Designing a minibinder against an HU family DNA-binding protein

A leucine lies at the heart of this site, its hydrophobic side chain sharing a helix with nearby acidic aspartates. It belongs to the target, an HU family DNA-binding protein from Candidatus Acetothermia bacterium.

Target sequence: MNKGEFIDRLSDSANLTKKEARQLLDSVLDLVSDSLQHGEEVKLVGFGKFGVRARRASSRINPQTKKPIQVAAKVVPLFKPGKELKSLVEKNLKVTAKGGVARK

Starting binder sequence: MRKRLIKKAEKLLKIAGKIAERIKKNNKKMSKESKKIAVAVIKVAMEVAVSAMTRADGTPTTPTLSERVERVLELVLELERS

Predicted structure:
């Protein structure tokens, strides 16, 4: 499901116009993005939190040259699901015999 | 940077407030399920906006922003009770 399809479902589900659903979603995402670019967390009770973490510098082998390369440290965004969201997923979904995901 | 976050929080609260007012006016036309989803979305919008406003730098909120937060919260509580 892409963003446009999500907006359509949100519009239908919440009885919003498509314009209202898009405006709301875009504004929420914009504010989360701005908060993260300033190193701040956004915690949504009952859902989880958006934040950032540091990834340490490392050395890796270039698979084409077979020589070490230095991978610089950087800051990456992350989402940490809360207990309620984890519980909803665990309650309603199962691991199949193939190791995939199916509805219970 | 704090000022930009506060402006964006105010924009989000304005959007959420307009939606909440429209839902309040059309309450009996909505199914209970649709109203529940709409309330949840408005609550998320409010949480995101309030989170942005409560960052630790101590910048005071404007009177207009405080009024919008209170109005949206009031509407959410009304919709939850109905």
């Amino acid at each position: 499901m892409n963003k446009g399809e999500f907006i359509d479902r949100l519009s239908d589900s919440a009885n919003l116009t498509k314009k209202e659903a898009r405006q709301l979603l875009d504004s929420v995402l914009d504010l989360v993005s701005d908060s993260l670019q300033h190193g701040e967390e956004v915690k949504l009770v009952g859902f989880g939190k958006f934040g950032v973490r540091a990834r340490r510098a490392s050395s890796r082998i270039n698979p084409q040259t077979k020589k070490p390369i230095q991978v610089a440290a950087k800051v990456v965004p992350l989402f940490k699901p809360g207990k309620e969201l984890k519980s909803l997923v665990e309650k309603n979904l199962k691991v199949t015999a193939k190791g995939g995901v199916a509805r219970k | 940077m704090r000022k930009r976050l506060i402006k964006k929080a105010e924009k989000l609260l304005k959007i959420a407030g307009k939606i909440a007012e429209r839902i309040k006016k059309n309450n009996k036309k909505m199914s209970k399920e649709s109203k529940k989803i709409a309330v949840a979305v408005i609550k998320v919008a409010m949480e995101v906006a309030v989170s942005a406003m409560t960052r630790a730098d101590g910048t005071p909120t404007t009177p207009t922003l405080s009024e919008r937060v209170e109005r949206v919260l009031e509407l959410v509580l009304e919709l939850e009770r109905s």

That leucine is target L31, and the aspartates are D30 and D34. The 82-residue binder lays its first helix along the target from E20 to D34, while its second helix reaches from target S13 to the strand region around target L44. All structures and effects described here come from computation, not from experiment. Every mutation is in the binder, and each mutant is compared with the parent sequence, meaning the best design so far.

1. Q: Is the I6L/S34Q mutant predicted to be a stronger or weaker binder than the parent sequence? A: Stronger. In the binder's second helix, S34 hydrogen-bonds to the backbone of target S13, whereas the longer Q34 reaches the backbone of target D12. Binder position 6 makes no lasting contact as either isoleucine or leucine. The glutamine's reach is a plausible explanation, although neither mutation is tested alone. Both are carried forward.

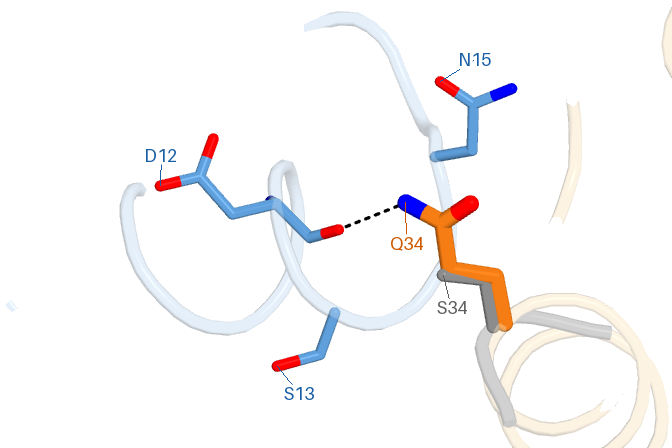
S34Q is shown near target D12, S13 and N15, with the old side chain gray, the new one orange and target residues blue. Throughout, dashed lines are the polar contacts of just the one model drawn; the text follows the consensus of the predictions, so the two can differ.

2. Q: Does R4K with K8M make the binder bind the target better? A: No, it is predicted to bind worse. On the first helix, binder K4 preserves the arginine's salt bridge to target D34. Binder M8 lies against target D30, L31 and D34, but cannot form the lysine's salt bridges to those aspartates. Losing a positive charge beside this acidic patch is the likely cost. Neither mutation is kept.

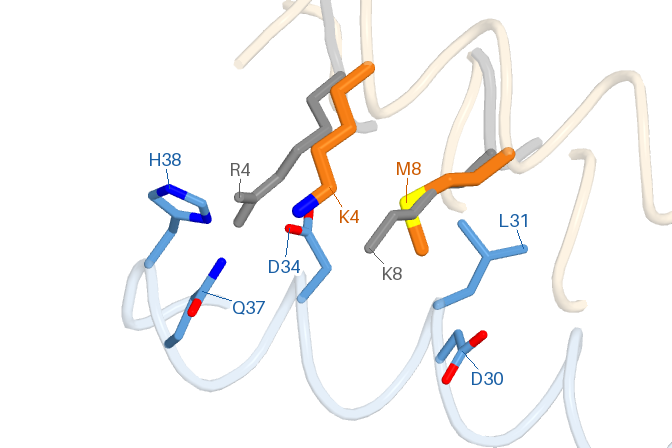
R4K and K8M are shown with target D30, L31, D34, Q37 and H38.

3. Q: Would A9V with A16I disrupt binding to the target? A: No, modelled binding looks undisturbed. Both sit in the first helix. Binder V9 rests against target L31, which the alanine only grazes, while position 16 stays at the fringe of target L24. Elsewhere, binder L5 loses contact with target D34, and binder V41 with target L24, so gains and losses may cancel. The parent sequence stands.

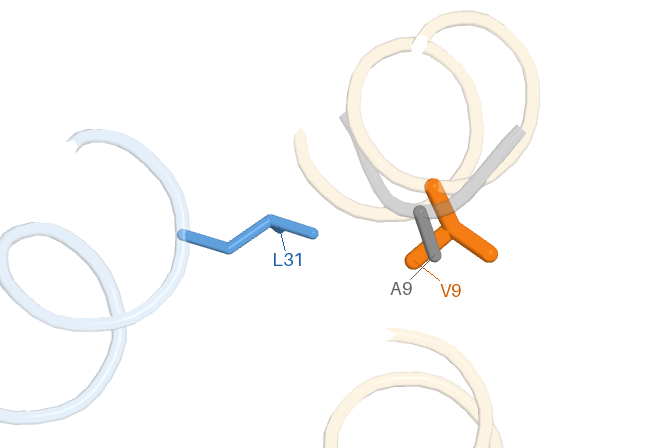
A9V is shown beside target L31.

4. Q: Assess whether A16S, R22Y and A38L together damage binding to the target. A: They do; predicted binding suffers greatly. In the parent sequence, binder R22 forms a salt bridge with target E20 and a hydrogen bond to the backbone of target N15. Binder A38 sits against target A14, and binder A16 skims target L24. The mutant cannot be placed reliably on the target, so its contacts are unknown. Lost arginine interactions or crowding by the leucine are only possibilities. All three mutations are dropped.

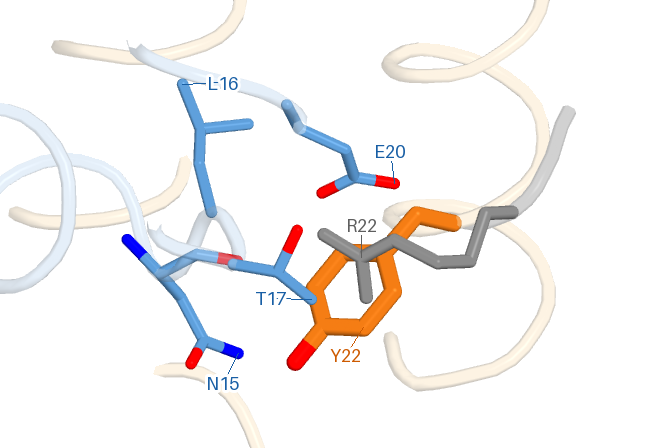
R22Y is shown near target N15, L16, T17 and E20, with the mutant laid onto the earlier design's pose.

5. Q: How would you characterise the impact of I37T, S51Q and R55Q on the bound state? A: The bound state is predicted to be stabilised. All three lie in the second helix. Binder S51 hardly reaches target E41, but Q51 lies along target V42 and K43 and hydrogen-bonds to the K43 backbone. Binder Q55 gives up the arginine's salt bridge to target E40 yet stays against it, hydrogen-bonding to target S35 and the E41 backbone. Binder T37 keeps the isoleucine's contacts with target S13 and A14. Long neutral amides seem to suit the accessible backbone here, though no mutation can be credited individually. All three are carried forward.

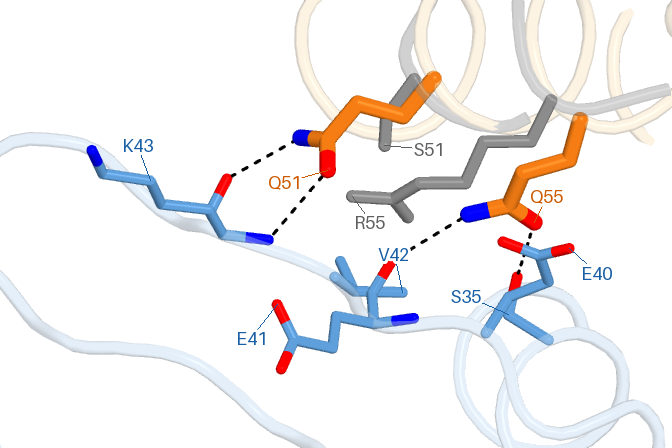
S51Q and R55Q are shown with target S35, E40, E41, V42 and K43.

6. Q: Is the E47Q mutant expected to be a stronger or weaker binder than the parent sequence? A: Neither, about on par with it. Glutamate and glutamine at this second-helix position both contact target L44 and V45 and hydrogen-bond to the V45 backbone, which suggests that the charge is dispensable. Binder V44 also gains contact with target L44, without evident benefit. The mutation is not kept.

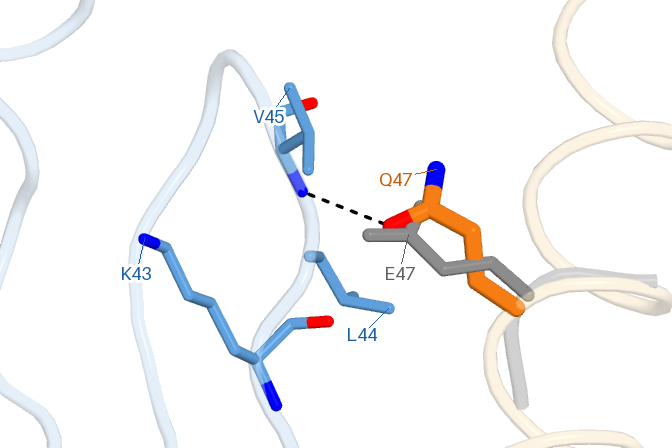
E47Q is shown beside target K43, L44 and V45.

7. Q: Do R22Y, M30L and E33M make the binder bind the target better? A: No, it is predicted to bind far worse. Binder Y22 hydrogen-bonds to target N15 but lacks the arginine's salt bridge to target E20. The binder's loop residue 30 still meets target N15, and its residue 33 still only brushes target S13. Binder I19 also loses target E20, and binder Q34 loses its bond to target D12. Removing the arginine may loosen this whole end of the interface, though the other mutations could contribute. The parent sequence stands.

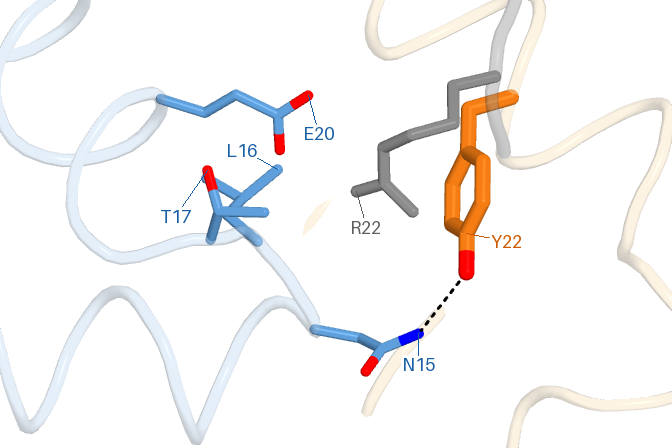
R22Y is shown with target N15, L16, T17 and E20.

8. Q: Would M1L, R22L and M30L disrupt binding to the target? A: Yes, modelled binding is severely disrupted. The leucines at binder loop positions 1 and 30 preserve the methionines' contacts with target H38 and N15, respectively. Binder L22, however, scarcely reaches target E20 and offers neither a salt bridge nor a side-chain hydrogen bond. Every mutant lacking R22 has fared far worse, which implicates the arginine without isolating it. None of these mutations is kept.

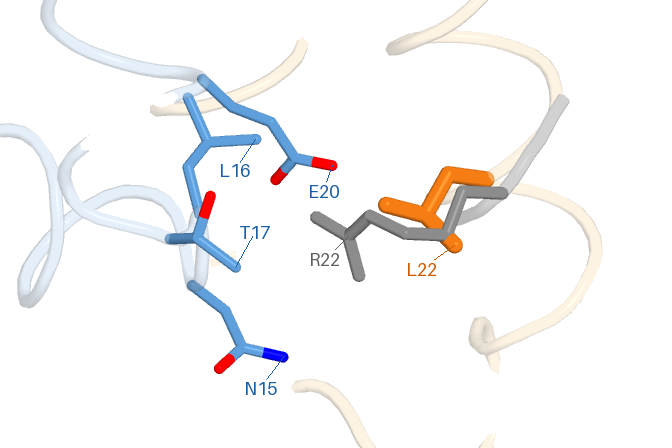
R22L is shown with target N15, L16, T17 and E20.

9. Q: Assess whether L12A with V48F damages binding to the target. A: It does; predicted binding suffers greatly. Binder L12 covers target S27, V28 and L31 at the centre of the site, a surface that alanine can hardly reach. On the second helix, F48 trades the valine's contact with target L31 for target V28, V32, V42 and L44. Binder K8 loses its salt bridge to target D30, and binder E47 its hydrogen bond to target V45. A hollow beside a bulky ring may shift how the helices sit. Both mutations are dropped.

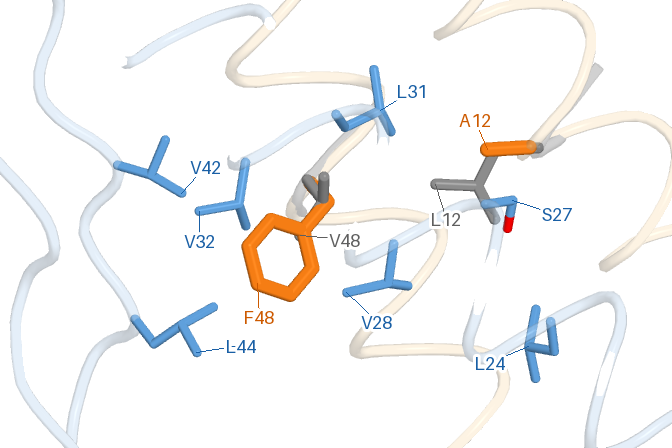
L12A and V48F are shown among target L24, S27, V28, L31, V32, V42 and L44.

10. Q: How would you characterise the impact of I23L on the bound state? A: The computed bound state is stabilised. Near the end of the first helix, binder I23 only grazes target A14 and L16, whereas L23 settles against target N15. Binder L5 and V44 gain contact with target D34 and L44, respectively, while binder I19 loses target L16. Moving the side chain's branch outward probably improves the fit to this target loop. The gain belongs to this single mutation, which is carried forward.

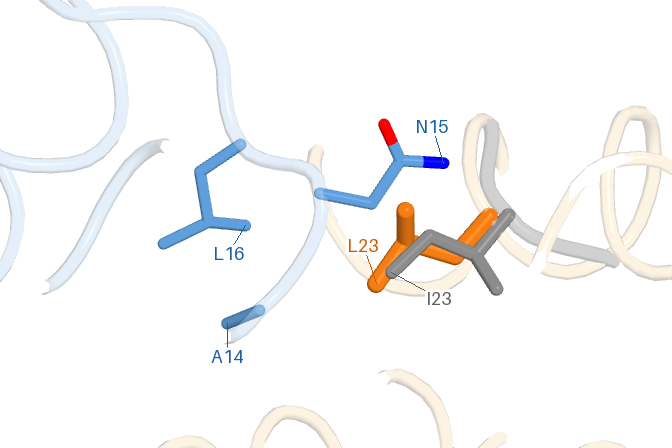
I23L is shown beside target A14, N15 and L16.

11. Q: Is the L5M mutant predicted to be a stronger or weaker binder than the parent sequence? A: Neither, about level with it. Early in the first helix, binder L5 leans on target D34. The more flexible methionine makes only glancing contact with target L31, D34, S35 and H38, so close packing at this position seems to matter little. Leucine stays.

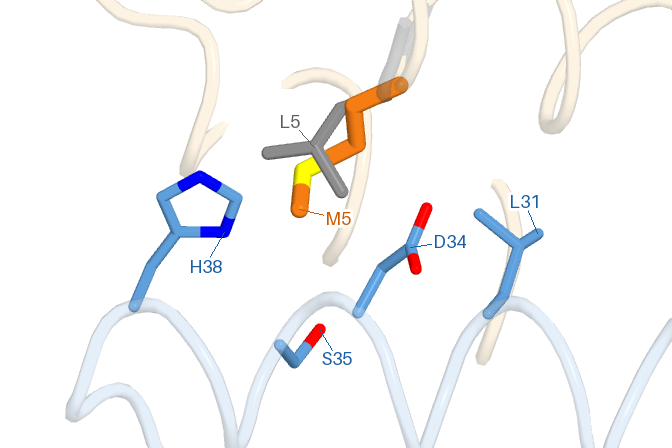
L5M is shown with target L31, D34, S35 and H38.

12. Q: Does L5M with E47Q make the binder bind the target better? A: No, predicted binding stays about the same. Binder M5 again replaces the leucine's contact with target D34 with light touches, and binder Q47 retains the glutamate's hold on target L44 and V45. Binder V48 gains contact with target V28. Mutations that are neutral separately are also neutral together here, and neither is kept.

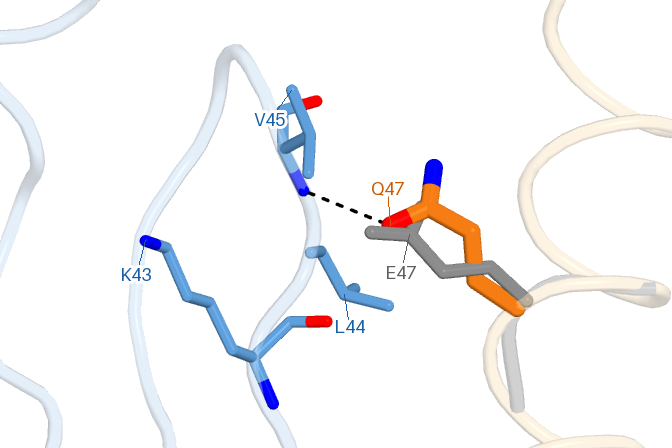
E47Q is shown with target K43, L44 and V45.

13. Q: Would E47Q alone disrupt binding now that the parent sequence carries I23L? A: No, computed binding looks undisturbed. The contacts with target L44 and V45 persist, as does the hydrogen bond to the V45 backbone. An amide apparently serves this uncharged partner as well as a carboxylate does. The binder retains E47.

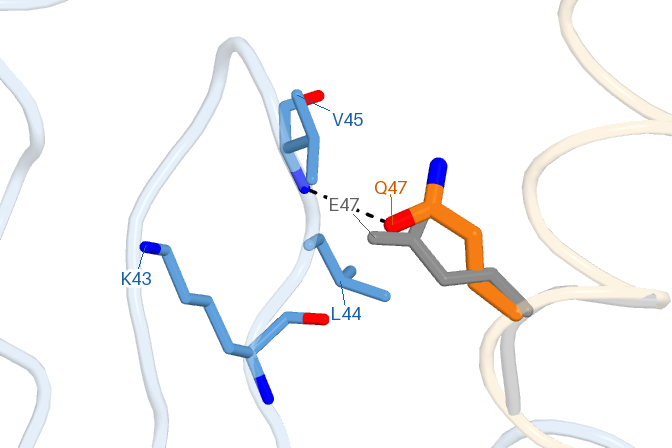
E47Q is shown next to target K43, L44 and V45.

14. Q: Assess whether Q51E, Q55E and T61I together damage binding to the target. A: They do; predicted binding suffers. Binder E51 loses the glutamine's hydrogen bond to the target K43 backbone and only skims that region. Binder E55 still bonds to target S35, but loses the target E41 backbone and brings a negative charge close to target E40. Binder loop position 61 has no stable contact either way. Charge repulsion and the loss of amide hydrogen-bond donors are the likely causes. The parent sequence stands.

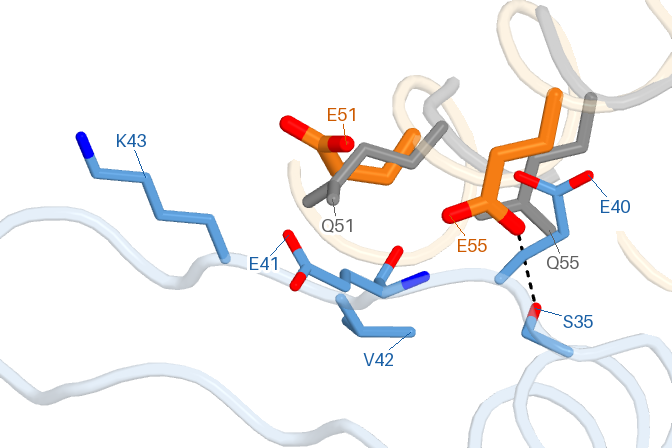
Q51E and Q55E are shown with target S35, E40, E41, V42 and K43.

15. Q: How would you characterise the impact of L23E, M30H and T37H on the bound state? A: The modelled bound state is strongly destabilised. Binder E23 loses the leucine's contact with target N15. Binder H30 stays against N15 and adds a hydrogen bond to it, while binder H37 remains on target S13 and A14. Binder I19 and R22 both lose their close packing with target E20. A new acid near that glutamate may unsettle the region, but the three effects cannot be separated. None is kept.

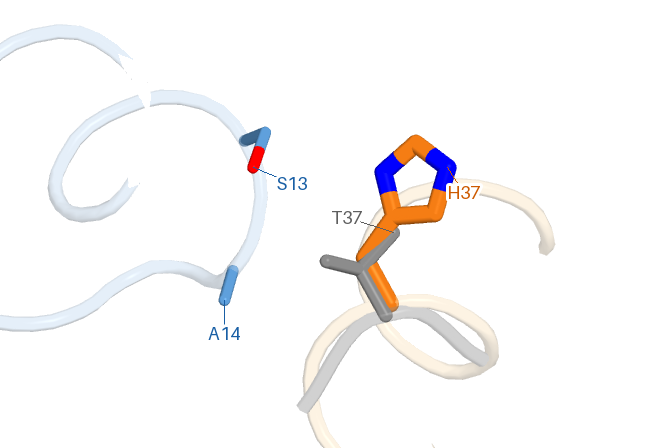
T37H is shown beside target S13 and A14.

16. Q: Is the K8H/Q51Y/Q55T mutant expected to be a stronger or weaker binder than the parent sequence? A: Much weaker. Binder H8 still touches target L31 and D34 but lacks the lysine's salt bridges to target D30 and D34. Binder Y51 covers target E41, V42 and K43 without the glutamine's backbone hydrogen bond, and the short binder T55 loses the bonds to target S35 and E41. Packing alone seems unable to replace these polar interactions. All three mutations are dropped.

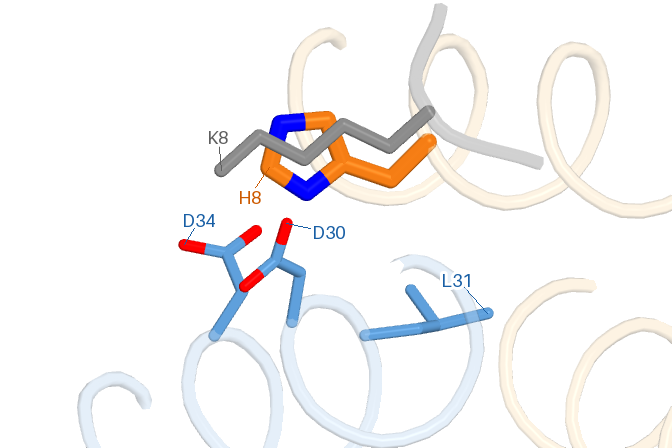
K8H is shown with target D30, L31 and D34.

17. Q: Does R4T make the binder bind the target better? A: No, predicted binding stays about the same. Binder R4 forms a salt bridge with target D34 and a hydrogen bond with target Q37, while threonine only brushes D34. The contacts alone do not explain why this loss is tolerated, although binder K8 may already satisfy that aspartate. The binder retains R4.

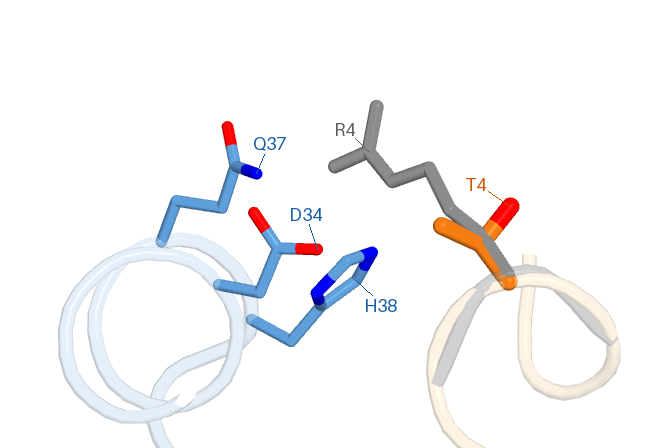
R4T is shown beside target D34, Q37 and H38.

The best design overall is mutant 10, which carries I6L, I23L, S34Q, I37T, S51Q and R55Q. It is predicted to bind far better than the starting binder, and its interface is modelled with confidence.

Final binder sequence: MRKRLLKKAEKLLKIAGKIAERLKKNNKKMSKEQKKTAVAVIKVAMEVAVQAMTQADGTPTTPTLSERVERVLELVLELERS

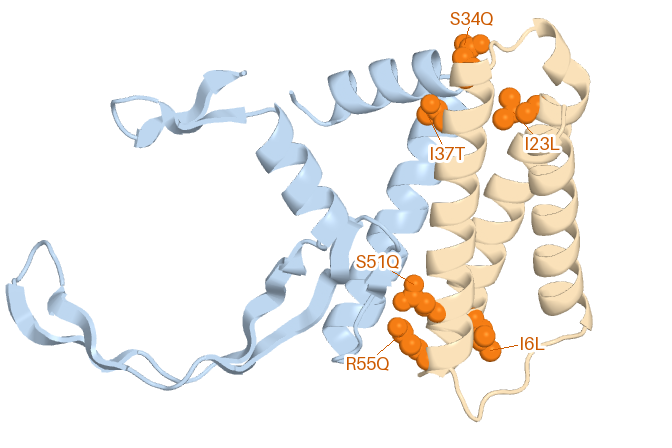
The whole final complex is shown with the target pale blue, the binder pale orange and the side chains that differ from the start as orange spheres.

Against this target, the predictions favour an aliphatic centre flanked by well-placed polar groups. Binder L12, I15, I19, V41, V48 and A52 cover the target helix around L24, V28 and L31. On either side, long positive side chains appear to be preferred: binder K8 for target D30 and D34, and binder R22 for target E20 and the N15 backbone. The evidence for both comes from combined mutations.

Beside target N15, the predictions favour leucine over isoleucine at binder position 23. Where target backbone is accessible, they favour designs with glutamine: binder Q34 at target D12, binder Q51 at target K43, and binder Q55 at target E41 and the neighbouring S35. There is more freedom at binder position 4 (arginine or threonine), position 5 (leucine or methionine) and position 47 (glutamate or glutamine).

The predictions disfavour combinations that remove the charge from binder position 8 or 22, shrink binder L12 while enlarging V48, or give up the hydrogen bonds of binder Q51 and Q55. They also argue against designs with glutamate at binder positions 23, 51 and 55, near parts of the target that are already acidic.